# Fitting a nanobody to diadenosine hexaphosphate hydrolase

This site on diadenosine hexaphosphate hydrolase poses a problem of mixed chemistry. A helix presents glutamates and an arginine beside alanine and leucine, and a nearby loop and strand add a histidine and a lysine. A binder has to cover the hydrocarbon while leaving the polar groups with either a partner or access to water.

Target sequence: MNDFVVRAYGILINHKNEVLLSHEKEFGMEFTKFPGGGLEYGEGLRECLAREFLEETGQHVKVLEHFYTTDFFVESAFHEKRQLISVYFYVDAIGFEKPADTELQNFLWKPINMLSEEDVTFPVDKYVVSLLKKQMDN

Starting nanobody: EVQLVESGGGLVQAGGSLRLSCAASGSISSIQTVGWYRQAPGKQRVVVASIIGPNIIVYSNSVKGRFTISRDNAKNTVYLQMNSLKPEDTAVYYCWLLDTNLDDYWGQGTQVTVSS

This is the structural model for those sequences.
Amino acid sequence: MNDFVVRAYGILINHKNEVLLSHEKEFGMEFTKFPGGGLEYGEGLRECLAREFLEETGQHVKVLEHFYTTDFFVESAFHEKRQLISVYFYVDAIGFEKPADTELQNFLWKPINMLSEEDVTFPVDKYVVSLLKKQMDN
Amino acid sequence: EVQLVESGGGLVQAGGSLRLSCAASGSISSIQTVGWYRQAPGKQRVVVASIIGPNIIVYSNSVKGRFTISRDNAKNTVYLQMNSLKPEDTAVYYCWLLDTNLDDYWGQGTQVTVSS
């Protein structure tokens, strides 16, 4: 079974220059990543991201410009023998409120000036953190 | 400019049904997302149901299986059919629309009160 999985992720930065991260417990693992999830047949990437944010946070976001798509081979951490394509967009949400913590998912705001690769679990997210910090320095 | 007008709210017994309507008028660009929010007293406004793009439908867990969102594009109208209503559904219900220019619009809200 050599399939692809596509996941869409959102970079939501509030007016205090903090980025939203999601700490999750799933598949017997505990991890921190950008909010988002898997593309389902019948939706586009921007629709997927809007749906995932709505499902996870109960709030709409506006899906803005594309930021990054993985351009090297990455195997899915969640599915054996599936190649991962991860797509990152900026998102915006005026008046966004961090959802209440649950046993399976906690959201947190991380100041970008304190953000580092250690704040996220997966290699692609670590690379995205490095790109984001580099862009913000300019 | 887009204007949203909700109707269909009111008082209903627990177990009853209501149908909310939201008519959109004005210079409507292409619609990206439409939906219903609700706000109970002392609570924040939360999503109830949404249609993203042409046919992606999302419901909050508290209303799945009881509420149905639909739309009539010829009339620029969005509906919320609310069945098996509970006192916990009591809230002001707001219609919300996001166009493809990423401009959003809110209705003034309609009160739904579910008595036991």

All structures and binding outcomes here are computed, and none has been tested by experiment. Residues are numbered sequentially along each chain, without an antibody numbering scheme.

In the starting model, the binder's CDR2 residues I52, I56 and V58 cover the region of the target helix. The binder's Y37, S50 and W96 gather around target H60, while its CDR3 residues L98, L102 and D104 meet target K62. Every replacement is made in the binder, and each trial is compared with its parent, the best design up to that point.

## Trial 1: W96S and L102E

How do W96S and L102E together affect binding?

Prediction: The effect is most likely strongly negative, and the pair is dropped.

In the parent's CDR3, W96 rests against target H60, while L102 lies along target K62 and hydrogen-bonds to it through the backbone. The variant has no reliable modelled arrangement on the target. Glutamate might seem a natural partner for lysine, but both replacements give up nonpolar surface, which may matter more. Either could be responsible.

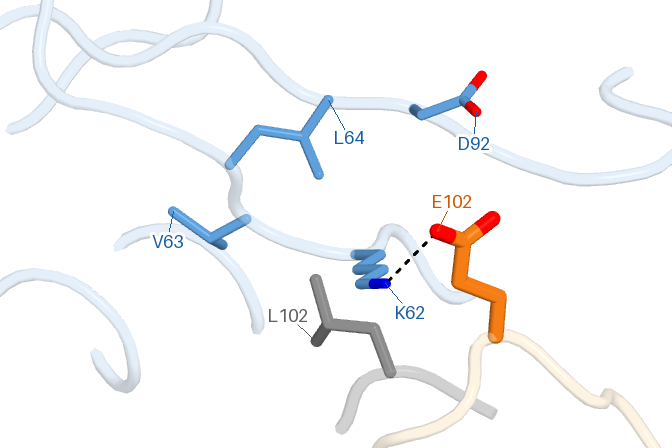
L102E is shown near target K62, V63 and L64, with the old side chain in gray, the new one in orange and target residues in blue. Each close-up shows one of several predicted models, with close polar atoms joined by dashes; the discussion ignores those that don't recur across predictions.

## Trial 2: P54R

Is the P54R version a better binder than the parent?

Prediction: No, they are about on par, and P54 stays.

This CDR2 proline only grazes target E47, and arginine does the same. The opposite charges form no salt bridge in the model, perhaps because a side chain at the rim of the interface is already well served by water.

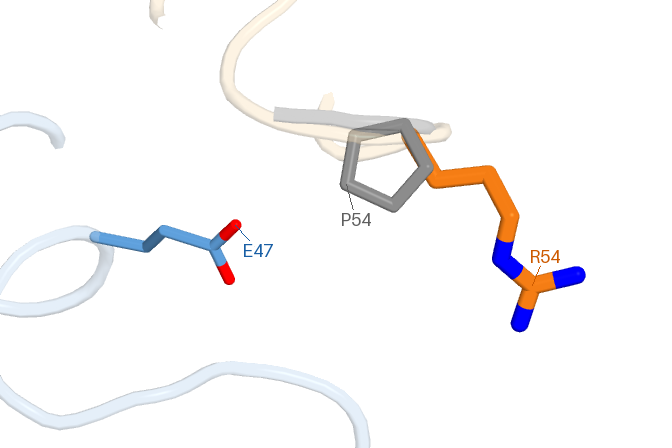
P54R is shown with target E47.

## Trial 3: I52R and L98W

Which binds more strongly, the parent or the variant with I52R and L98W?

Prediction: The parent, by a wide margin.

The binder's I52 nestles among target E47, A50 and R51, and its L98 touches target K62. With both replaced, the model cannot place the binder with confidence. Arginine could pair with E47, but it also brings positive charge close to R51, while tryptophan needs much more room than leucine. This trial cannot separate the two effects.

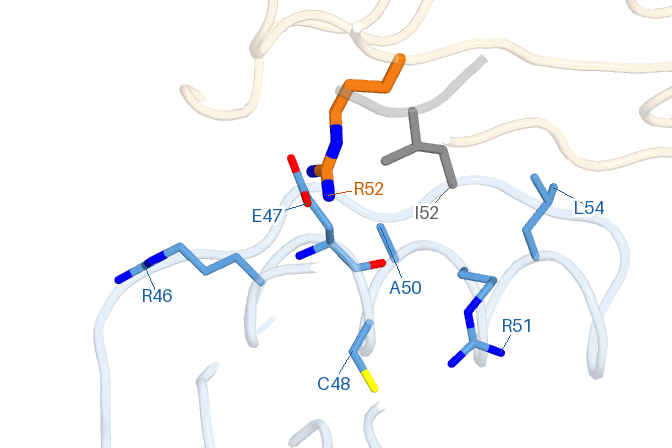
I52R is shown among target E47, A50, R51 and L54, with the variant laid onto the parent's pose.

## Trial 4: I52F

Is there any binding penalty from I52F?

Prediction: Yes, a large one, so I52 is kept.

Isoleucine's contacts with target E47, A50 and R51 give way to an uncertain binding geometry. Phenylalanine is also hydrophobic, so that property alone is not enough. A broad, rigid ring probably fits poorly where a compact branched side chain meets the helix.

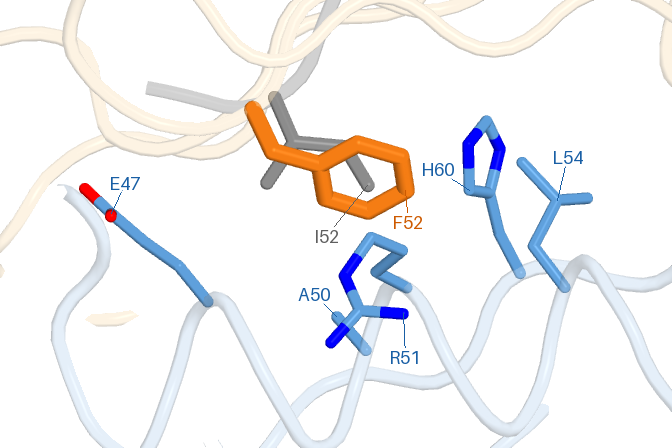
I52F is shown with target E47, A50, R51 and L54.

## Trial 5: L102I

For binding, is L102I an improvement or a regression?

Prediction: A regression, and the parent stands.

Isoleucine still touches target K62, but the backbone hydrogen bond seen with leucine is absent. The two residues are isomers, with isoleucine branching closer to the main chain. That difference in shape may make CDR3 sit less comfortably against the target strand.

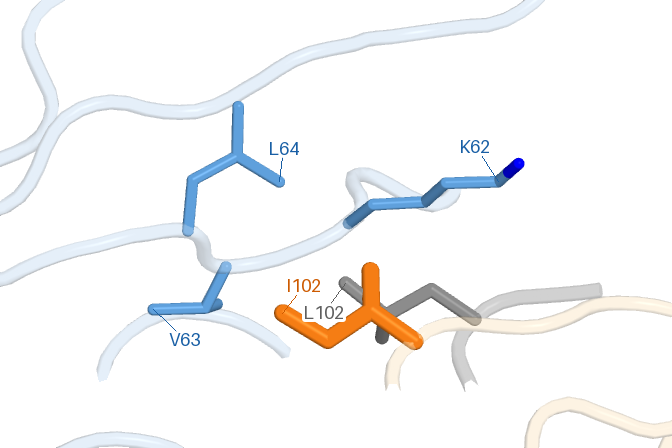
L102I is shown beside target K62, V63 and L64.

## Trial 6: G53S

What impact does G53S have on binding?

Prediction: Very likely a heavy loss, so glycine remains.

G53 in CDR2 only brushes target E47, yet the serine variant finds no dependable pose. The contacts do not explain this. Glycine may allow a backbone turn, or a close approach, that a residue with a side chain cannot manage.

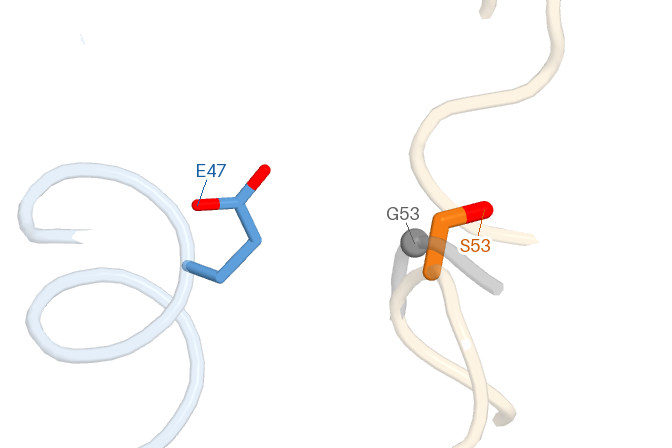
G53S is shown near target E47.

## Trial 7: S30G and D104E

Do S30G and D104E make a better binder than the parent?

Prediction: Yes, and this variant becomes the new parent.

Position 30 in CDR1 has no persistent target contact as either serine or glycine. In CDR3, E104 keeps the salt bridge that D104 makes with target K62 and now also lies against that lysine. Glutamate's extra methylene plausibly gives a closer fit while preserving the charge pair. An indirect contribution from G30 remains possible, since neither replacement is tested alone.

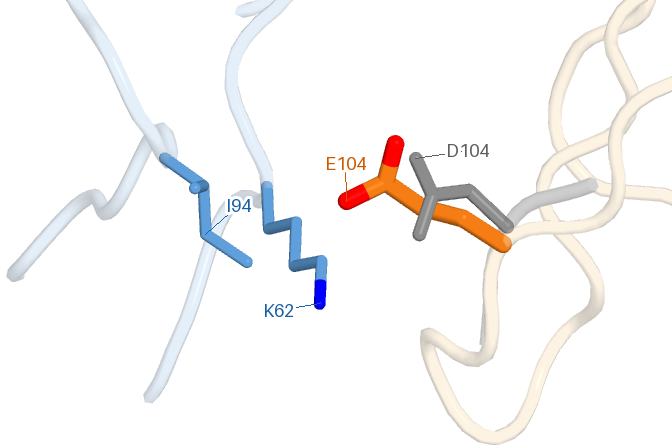
D104E is shown with target K62 and I94.

## Trial 8: I56M and L102T

Ranked against the parent, does the variant with I56M and L102T bind more or less strongly?

Prediction: Much less strongly, and neither replacement is kept.

In the parent, I56 touches target E43, E47 and R51, and L102 meets target K62. The variant's placement is unresolved. Methionine trades a branched shape for a flexible chain, while threonine is smaller and more polar than leucine and branches near the backbone, like the isoleucine of trial 5. Either change could loosen the fit.

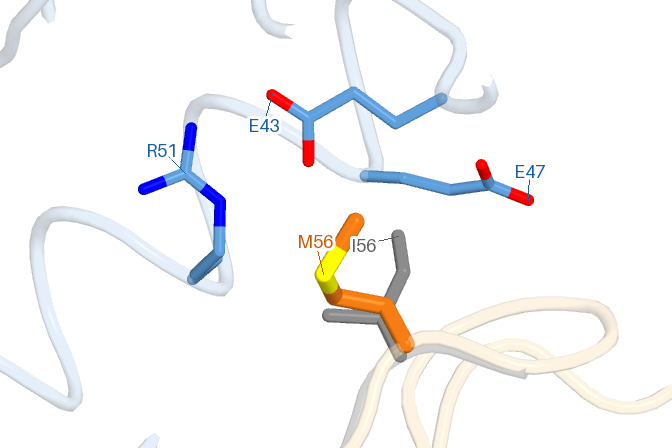
I56M is shown with target E43, E47 and R51.

## Trial 9: S50D and I52L

Do S50D and I52L carry a binding penalty?

Prediction: Yes, a severe one, and the parent is unchanged.

The binder's S50 hydrogen-bonds to target H60, and its I52 fits against the helix at E47, A50 and R51. No convincing complex emerges once both change. Aspartate can pair with histidine, but partly burying its charge may be costly, and leucine redistributes the bulk at position 52. Their separate effects are unknown.

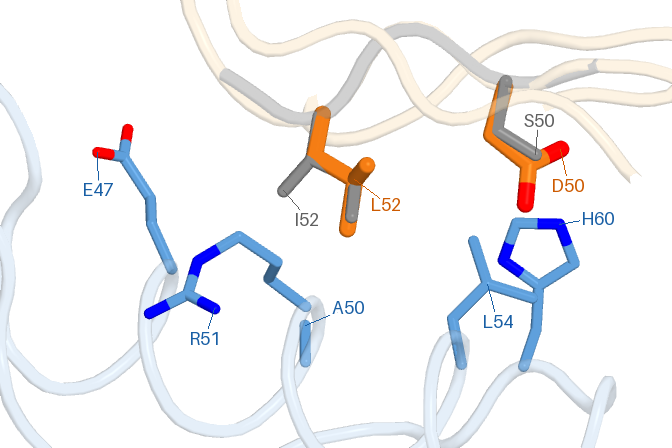
S50D and I52L are shown with target E47, A50, R51, L54 and H60, with the variant laid onto the parent's pose.

## Trial 10: P54K and L98E

Do P54K and L98E move binding forward or back?

Prediction: Far back, so both are discarded.

The parent's P54 lightly touches target E47, and its L98 leans on target K62. Each replacement offers an opposite charge to its neighbour, yet the binder no longer settles into a clear pose. Since position 54 tolerates arginine, suspicion falls on L98E, which removes nonpolar cover from the lysine's hydrocarbon stem. That is only an inference, because K54 is not tested alone.

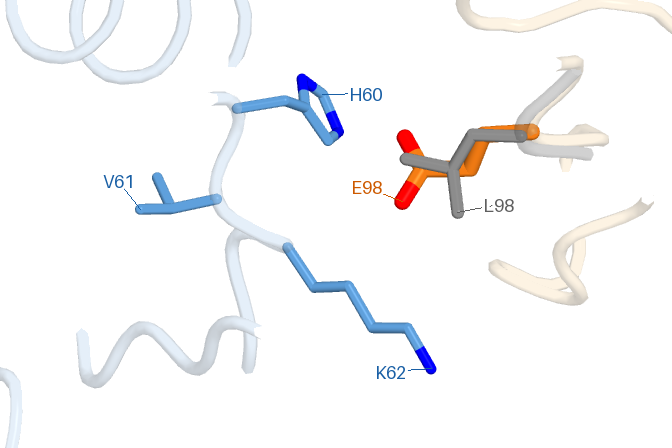
L98E is shown with target H60, V61 and K62.

## Trial 11: G35S

How does G35S influence binding?

Prediction: Favorably, most likely, and S35 joins G30 and E104 in the new parent.

G35 in CDR1 makes no lasting target contact, whereas serine hydrogen-bonds to target H60. A small hydroxyl-bearing side chain seems to reach the histidine without crowding it. The interface also adjusts elsewhere, as binder V58 gains contact with target E55 and binder V47 loses contact with H60.

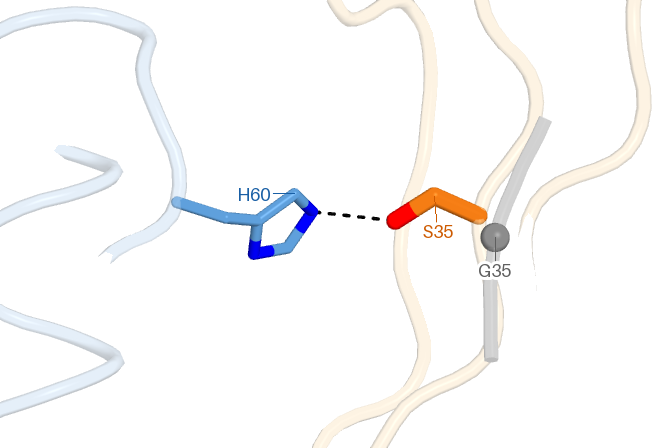
G35S is shown with target H60.

## Trial 12: S35Y

Does S35Y give a better binder than the parent?

Prediction: No, a far poorer one, and serine stays.

Serine's hydrogen bond to target H60 gives way to a complex that cannot be modelled reliably. Tyrosine also has a hydroxyl, but carries it at the far end of a large ring. With glycine tolerated and serine preferred, the space here is probably too small for that ring.

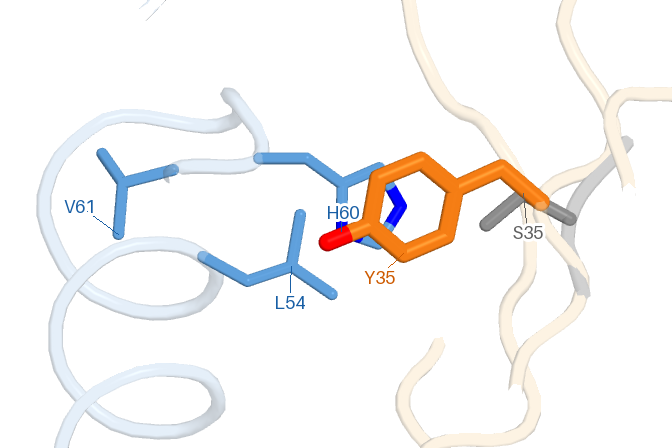
S35Y is shown near target L54, H60 and V61, with the variant laid onto the parent's pose.

## Trial 13: L102I

With G30, S35 and E104 in place, which binds more strongly, the L102I variant or the parent?

Prediction: The parent does, so L102 is retained.

This time isoleucine preserves both the side-chain contact and the backbone hydrogen bond with target K62. Loss of that bond therefore cannot account for both this result and trial 5. A subtler preference for leucine's shape fits both, though the contacts do not establish it.

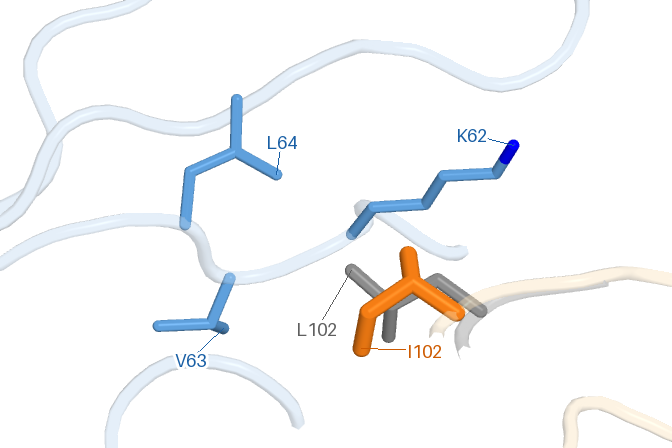
L102I is shown alongside target K62, V63 and L64.

## Trial 14: I56L

Does I56L cost anything in binding?

Prediction: Yes, a great deal, and I56 is kept.

Leucine touches target E43, E47 and R51 just as isoleucine does, but nearby binder V58 loses its contact with target E55. Moving the branch point may shift how CDR2 rests on the helix, although so modest a change in contacts hardly explains so large a predicted loss.

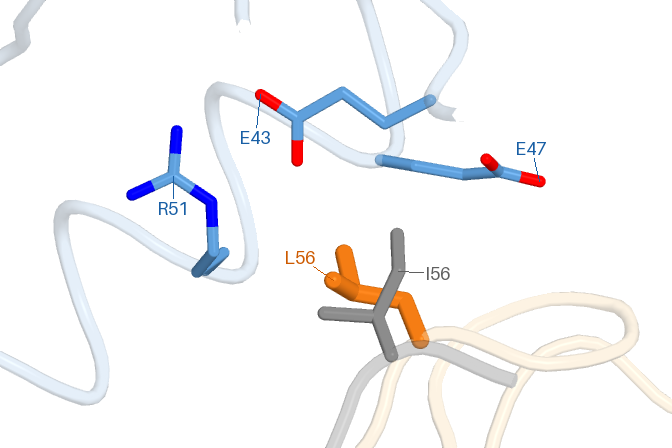
I56L is shown with target E43, E47 and R51.

## Trial 15: S35G and I56L

Is the variant with S35G and I56L an advance or a setback for binding?

Prediction: A major setback, and the parent stands.

In the parent, S35 bonds to target H60 and I56 meets target E43, E47 and R51. The variant has no trustworthy pose. Glycine removes the hydroxyl that helps in trial 11, and I56L is unfavorable alone in trial 14, so both probably contribute.

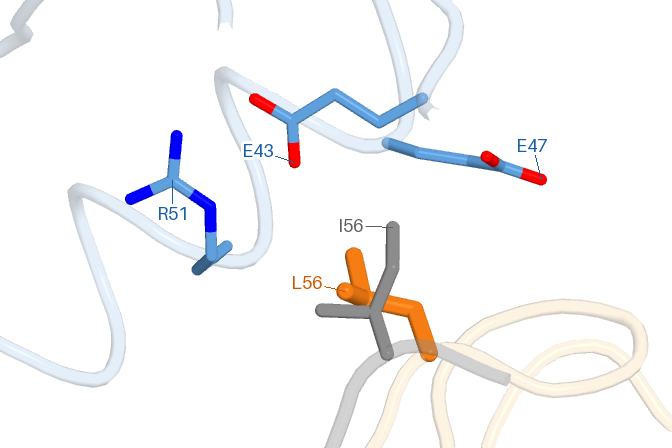
I56L is shown near target E43, E47 and R51 in the variant that also carries S35G.

## The resulting design

The best design comes from trial 11 and carries S30G, G35S and D104E. Its interface is modelled with confidence, and it is predicted to bind far better than the starting nanobody.

Final sequence: EVQLVESGGGLVQAGGSLRLSCAASGSISGIQTVSWYRQAPGKQRVVVASIIGPNIIVYSNSVKGRFTISRDNAKNTVYLQMNSLKPEDTAVYYCWLLDTNLDEYWGQGTQVTVSS

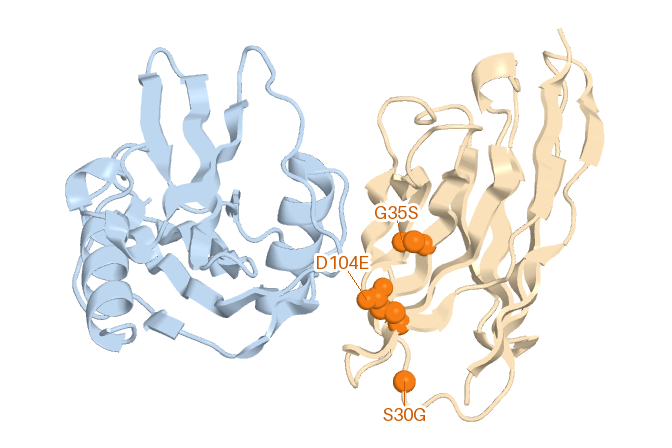
The whole final complex is shown with the target in pale blue, the binder in pale orange and the side chains that differ from the start as orange spheres.

## What this target wants

Along the target helix, the predictions favor compact, branched hydrophobic side chains. Binder I52 meets E47, A50 and R51, and binder I56 meets E43, E47 and R51, while the binder's V47 and V58 cover L54. Around target H60, they favor small hydrogen-bonding serines at binder positions 35 and 50, flanked by aromatic Y37 and W96. At target K62, the favored design combines nonpolar cover from binder L98 and L102, a backbone hydrogen bond from L102, and a salt bridge from E104.

The predictions argue against aromatic bulk at binder positions 35 and 52, serine in place of G53, and swapping leucine and isoleucine at 56 or 102. Charge added near an opposite charge brings no predicted gain at position 54, and every variant that trades an interface hydrophobe for a charge fares badly, though always alongside a second replacement. What the predictions favor is to preserve the hydrophobic shapes and fit polar partners closely to target H60 and K62.